# Worked substitutions in a nanobody against a HEPN domain protein

The target is a HEPN domain-containing protein from Thermoplasmata.

Target sequence: MVEKKATSYSVEDAIKIADEIMKLGKDKKYNLGAFIHGLIFAQEYAIYSYKVPQQQIAIIKRDCHKYFKNINNQKKP

Starting nanobody, numbered sequentially along the chain: QVQLVESGGGLVQPRGSLRLSCAASGFTLSILSISWYRQAPGKEREMVSTIRILTGRINYSDSVKGRFTISRDNAKNTVYLHMNSLKPEDTAVYYCNAEAWDDDPWGQGTQVTVSS

The predicted pose of the binder on its target:
């Protein structure tokens, strides 16, 4: 059985969550290096615990790179 | 550390337009949001507009909605405030402020004067 619930969200939902996480780290006054290390720890824990397929991880990374590329290339009014 | 420099202020007539610039330098990748504030003599500093960098979400105060537009040029690390339909009550020193990882720096301000 293919688990479909983990992909029933928009990229915009994930971007909003990412913004909230960054704001939390700023508000808590974490050291930046420790925060980044902790984020990667949390990411790896989630991947392991929820058995996220490697192919889905690759898709998510591609979405992130595409989004950041678009932000840097877009003209804003 | 992040440094901000405002520019573009000046004297304009009512219903005129101006574009303010807020140029960021230093550790600009740590910036989570950029906001414009203004302060008229004898009044408290008030928020004008804000933009969340990662999401692109924009908010305006009620006093400027429909007249002011915030925008950004990520390649130049610059945020703009496009001010249209200016009124005498828009006269103030305009400041940009960044929410950055290590602090919340302010620029030095740029004066906007709308003649009556």
């Amino acid at each position: 059985m293919v688990e479909k619930k983990a992909t029933s969200y928009s990229v915009e939902d994930a971007i909003k969550i990412a913004d909230e996480i960054m704001k939390l780290g700023k508000d808590k006054k974490y050291n930046l290096g420790a925060f980044i290390h902790g984020l990667i720890f949390a990411q790896e824990y989630a991947i392991y615990s929820y058995k996220v397929p490697q192919q889905q991880i690759a898709i998510i990374k591609r979405d992130c790179h595409k989004y950041f590329k678009n932000i840097n290339n877009q003209k804003k009014p | 550390q992040v440094q901000l420099v405002e520019s573009g202020g000046g004297l304009v007539q009512p219903r005129g337009s101006l574009r303010l610039s807020c140029a960021a330098s230093g550790f600009t990748l740590s910036i989570l949001s950029i906001s414009w504030y203004r302060q008229a003599p004898g009044k408290e500093r008030e928020m004008v507009s804000t933009i969340r960098i990662l999401t692109g979400r924009i908010n305006y105060s009620d006093s400027v909605k429909g007249r002011f537009t915030i925008s950004r040029d990520n390649a130049k690390n610059t945020v703009y405030l496009h001010m249209n339909s200016l009124k005498p009550e828009d006269t103030a020193v305009y400041y940009c402020n960044a929410e950055a990882w290590d602090d919340d720096p302010w620029g030095q301000g740029t004066q906007v004067t709308v003649s009556s």

Every structure and binding effect described here is predicted by computation, not measured.

## 1. D103E

The first swap is D103E, in CDR3, where the aspartate only grazes target K26. Predicted binding is essentially unchanged, so the starting design remains the baseline. The glutamate also just grazes K26, suggesting that extra reach adds little here.

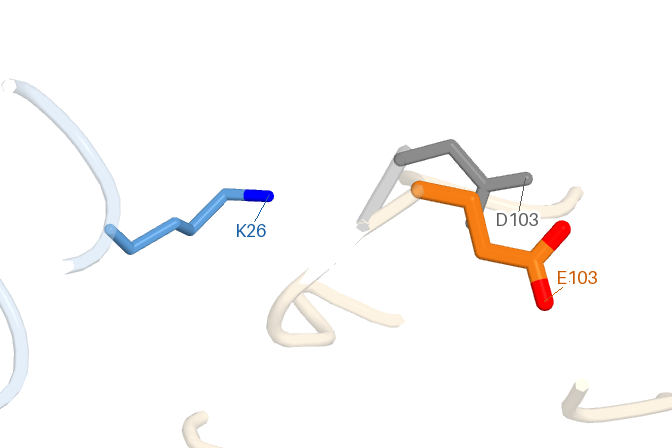
The D103E swap beside target K26, with the old side chain gray, the new one orange and target residues blue. Only one of the repeated predictions is pictured each time, with dashes for its possible hydrogen bonds; the discussion ignores those that don't recur across predictions.

## 2. T55F

The binder is altered by T55F, replacing a CDR2 threonine that rests against target D19. Its modelled grip stays about the same, and the swap is not kept. The ring reaches target I15 and K16 as well as D19, but binder F27 leaves target L32. A broader contact is not necessarily a better one.

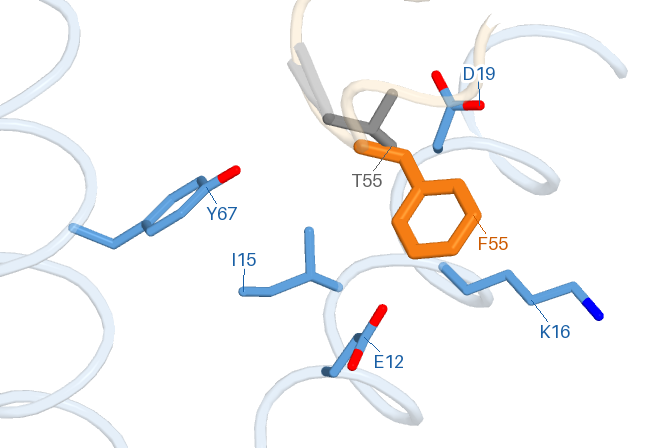
T55F with target E12, I15, K16, D19 and Y67.

## 3. L54G/D102Y/D103N

This mutant carries L54G/D102Y/D103N. In CDR2, L54 lies against target A18, D19 and F68, with a backbone hydrogen bond to Y67. In CDR3, D102 has no steady partner and D103 grazes target K26. The predicted interaction loses strength against the baseline, which stands.

The binder shifts, all three new residues make only glancing contacts, and binder W101 loses its packing against target M22 and Y30. Removing the leucine side chain is a plausible cause, though the three swaps cannot be separated.

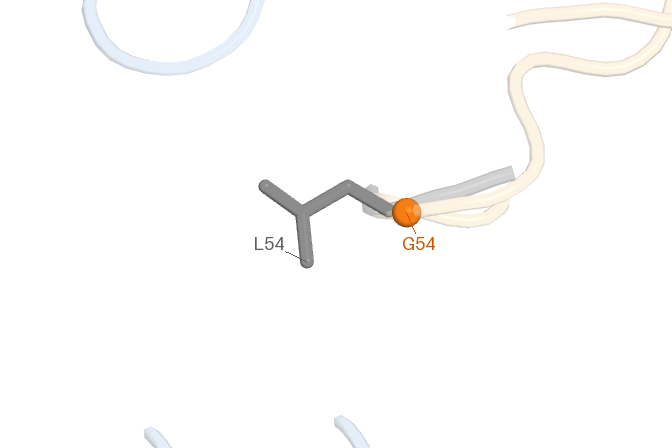
The site of L54G, with the old binder laid onto the new pose.

## 4. L32W

The next change is L32W, in CDR1, where leucine contacts target M22 and K26. The predicted outcome is a steep decline in binding, and leucine stays. The mutant has no reliable bound arrangement. Tryptophan is probably too bulky for the space beside these helical target residues.

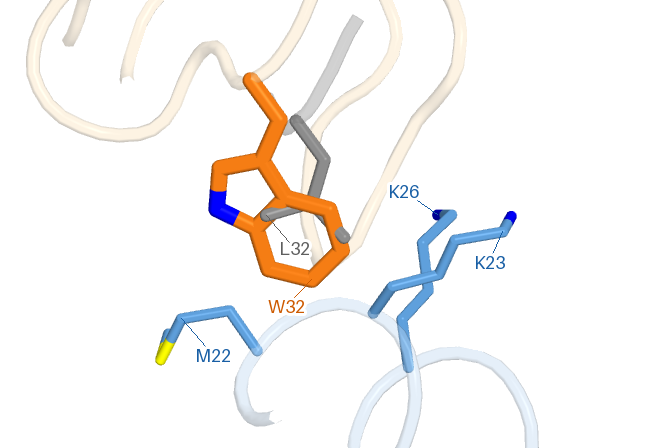
L32W with target M22, K23 and K26.

## 5. T28V/R57I/A100E

The binder receives T28V/R57I/A100E. Neither T28 in CDR1 nor R57 in CDR2 has a steady target contact, while A100 in CDR3 hydrogen-bonds through its backbone to target K26. The computed grip tightens, and this mutant becomes the baseline.

I57 now lies against target K16, E100 keeps the backbone bond, and V28 makes no lasting contact. Binder L54 gains target I15 and Y67, and binder L29 meets target N72. Removing a positive charge and adding a negative one may suit this lysine-rich surface, but no single swap can be credited.

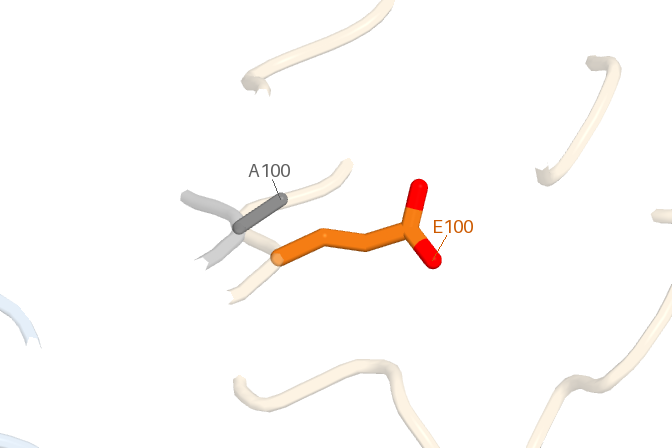
The site of A100E on the binder.

## 6. L54I

The L54I mutant replaces the leucine that now packs against target I15, A18, D19 and Y67. Its interaction is predicted to be weaker than the baseline's, and it is set aside. Isoleucine keeps the backbone bond to Y67 but packs only against target D19 and M22. Branching nearer the backbone probably fits this patch less well, despite the identical size.

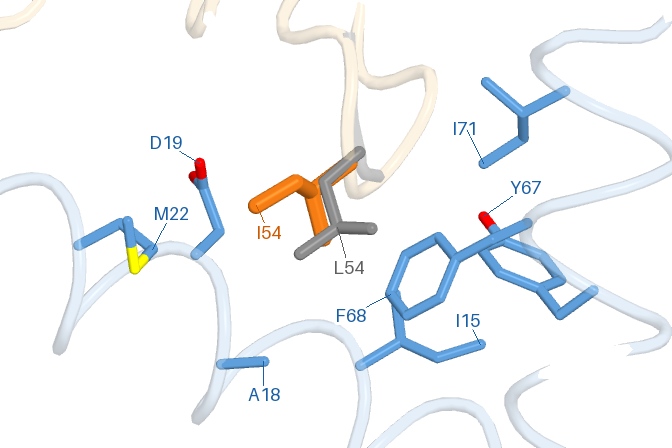
L54I among target I15, A18, D19, M22, Y67, F68 and I71.

## 7. D102E

The swap D102E lengthens a CDR3 residue with no steady partner. Predicted binding shows no real change, and the baseline holds. The glutamate merely brushes target K26, apparently too loosely to matter.

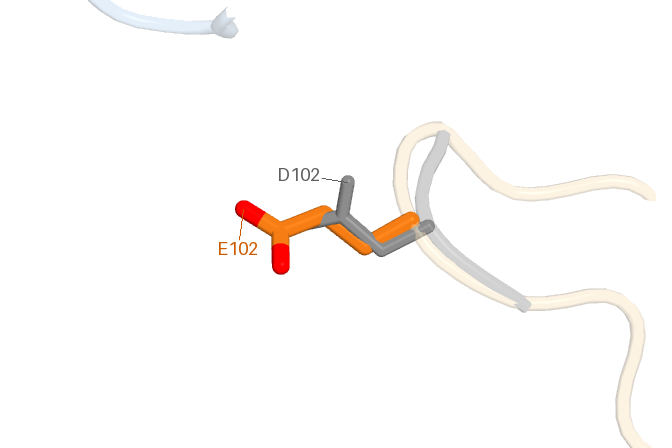
The site of D102E on the binder.

## 8. R52S

The binder is altered by R52S. This CDR2 arginine forms a salt bridge with target D19, while sitting near the like-charged K23. The modelled grip loosens sharply, so arginine is retained. No dependable placement on the target emerges. Serine has neither the charge nor the reach for the bridge, which appears to outweigh any repulsion from K23.

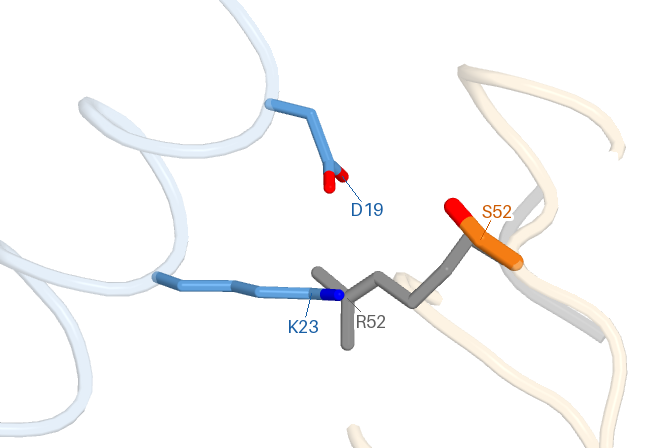
R52S with target D19 and K23.

## 9. D104S

The D104S mutant replaces a CDR3 aspartate that forms a salt bridge with target K26. The computed interaction loses strength, and the baseline is kept. Serine scarcely reaches K26, and the bridge between binder E99 and target K23 also disappears. Unlike its neighbours at 102 and 103, this acid seems placed to make real use of the lysine's charge.

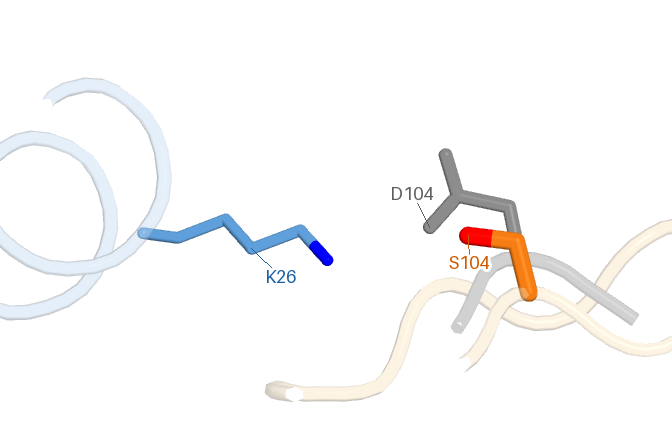
D104S beside target K26.

## 10. L29V

The change L29V shortens a CDR1 leucine resting against target N72, a loop residue. Predicted binding is about the same, and the swap is not adopted. Valine makes no steady contact, so the packing against N72 is probably worth little.

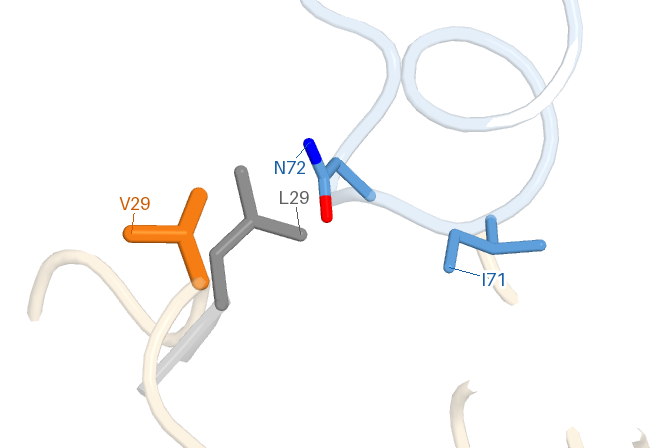
L29V with target I71 and N72.

## 11. L29H/L32E/E100S

The binder receives L29H/L32E/E100S. L29 contacts target N72, L32 contacts target K26, and E100 bonds to K26 through its backbone. The expected grip loosens, leaving the baseline in place.

H29 only skims N72, and E32 skims target M22, K23 and K26 without forming a salt bridge. S100 keeps the backbone bond, but binder E99 loses its bridge to K23. Lost nonpolar packing at 32 could contribute, although the effects are entangled.

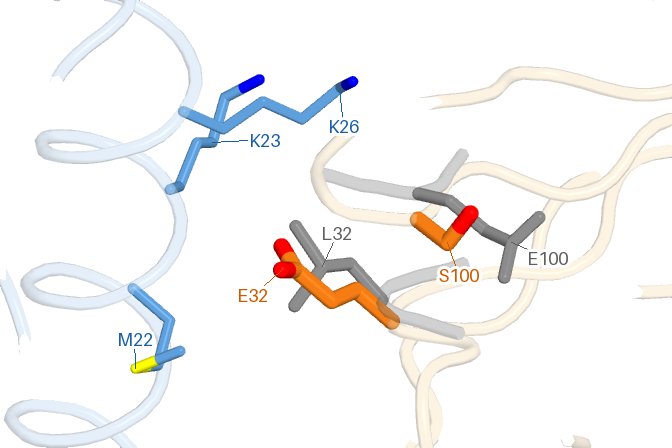
L32E and E100S with target M22, K23 and K26.

## 12. L29S

The L29S mutant puts a small polar residue in place of the leucine against target N72. The predicted interaction gains strength, and this becomes the new baseline. Serine has no steady target contact, and binder N74 loses a hydrogen bond to the backbone of target N70. The contacts do not explain the gain, particularly as valine also gave up N72 without benefit.

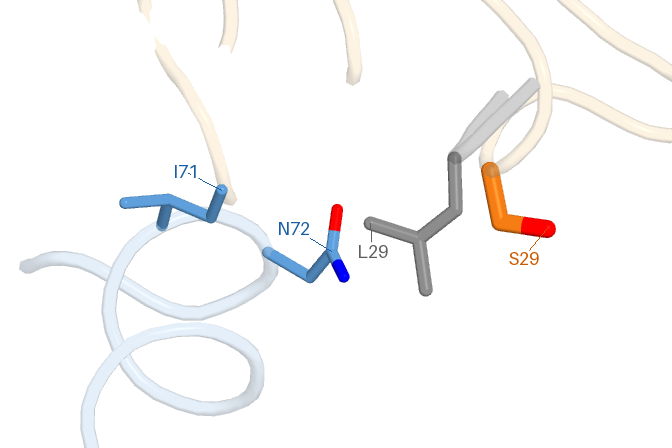
L29S with target I71 and N72.

## 13. T55K

The next swap is T55K, where threonine now touches target I15 and D19. The outcome is a large decline in predicted binding, and the swap is dropped. Lysine nevertheless forms a salt bridge with D19 and a backbone bond to target Y67. Bulk alone is an unlikely cause, since phenylalanine was tolerated earlier. A second positive charge near binder R52 and target K16 may cost more than the bridge returns.

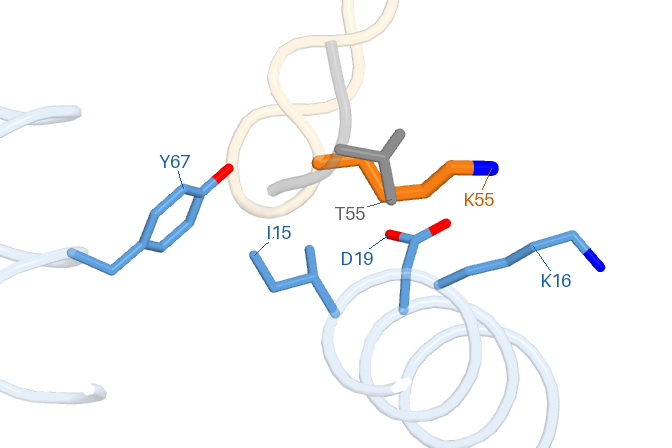
T55K with target I15, K16, D19 and Y67.

## 14. I53L

The binder is altered by I53L, at a CDR2 residue that only brushes target I71. Its computed grip loosens, so isoleucine stays. Leucine has no steady contact, and two binder framework residues lose theirs: R72 its hydrogen bond to the backbone of target I71, and N74 its packing against target I71 and N72. I53 may therefore help position its neighbours.

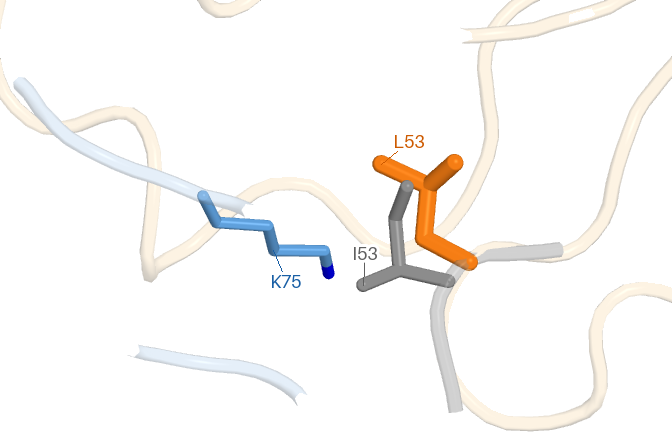
I53L with target K75.

## 15. T55S

The T55S mutant removes a methyl group from the threonine against target I15 and D19. The modelled interaction gains strength, and the swap joins the baseline. Serine hydrogen-bonds to D19 while still packing against it, and binder R52 now packs against target D19 and K23. The smaller residue may present its hydroxyl more easily, engaging the aspartate without adding charge.

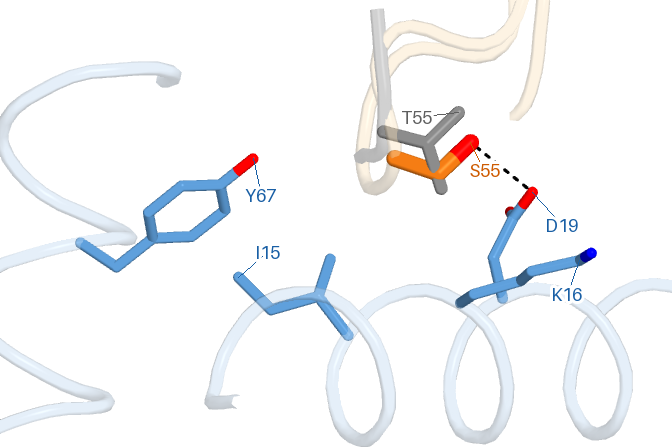
T55S with target I15, K16, D19 and Y67.

## 16. F27M

The change F27M affects a CDR1 residue that touched target L32 at the start but now has no steady partner. Predicted binding barely moves, and the baseline is unchanged. Methionine finds no partner either, consistent with a position outside the working interface.

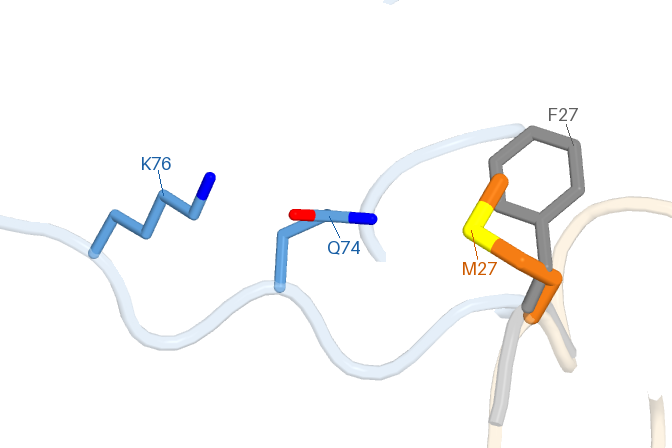
F27M with target Q74 and K76.

## 17. L54F

The binder is altered by L54F, where leucine sits against target A18, D19, Y67 and F68. The predicted grip loosens greatly, and leucine is retained. Phenylalanine keeps those contacts and adds target I15 and I71. However, binder L32 leaves target M22, and binder R72 loses its bond to I71. The ring may wedge the partners apart elsewhere, and the poorer result with isoleucine also points to a site selective for shape.

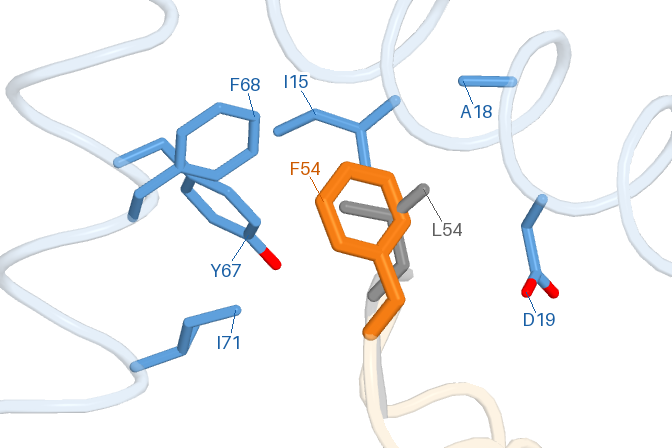
L54F among target I15, A18, D19, Y67, F68 and I71.

## The resulting design

The best design is mutant 15, carrying T28V/L29S/T55S/R57I/A100E. It is predicted to bind far better than the starting nanobody, with a confidently modelled interface.

Final sequence: QVQLVESGGGLVQPRGSLRLSCAASGFVSSILSISWYRQAPGKEREMVSTIRILSGIINYSDSVKGRFTISRDNAKNTVYLHMNSLKPEDTAVYYCNAEEWDDDPWGQGTQVTVSS

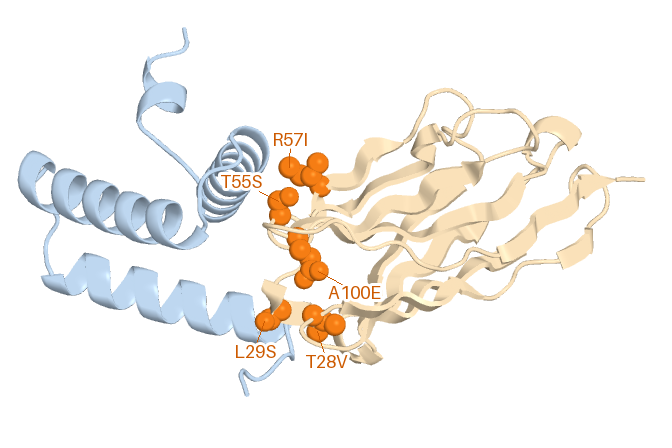
The final complex, with the target pale blue, the binder pale orange and side chains that differ from the start as orange spheres.

## What this target wants

Around target D19, the predictions favor arginine at binder position 52 for the salt bridge and serine at 55 for a neutral hydrogen bond. They favor leucine at 54, against target A18, Y67 and F68, and isoleucine at 53, which seems to support framework contacts with target I71.

Around target K26, they favor aspartate at binder 104 and leucine at 32. Binder W101 spans target M22, G25, K26, L32 and F35 and looks central, though it is never varied. Serine is preferred at binder 29 for unclear reasons, and V28, I57 and E100 are supported only as a group. Conservative swaps at 27, 102 and 103 matter little.

The predictions argue against aromatic bulk at binder 32 or 54, lysine at 55, and removing the charge at 52 or 104. Extra contacts are no guarantee of stronger predicted binding, so each swap is best judged across the whole interface.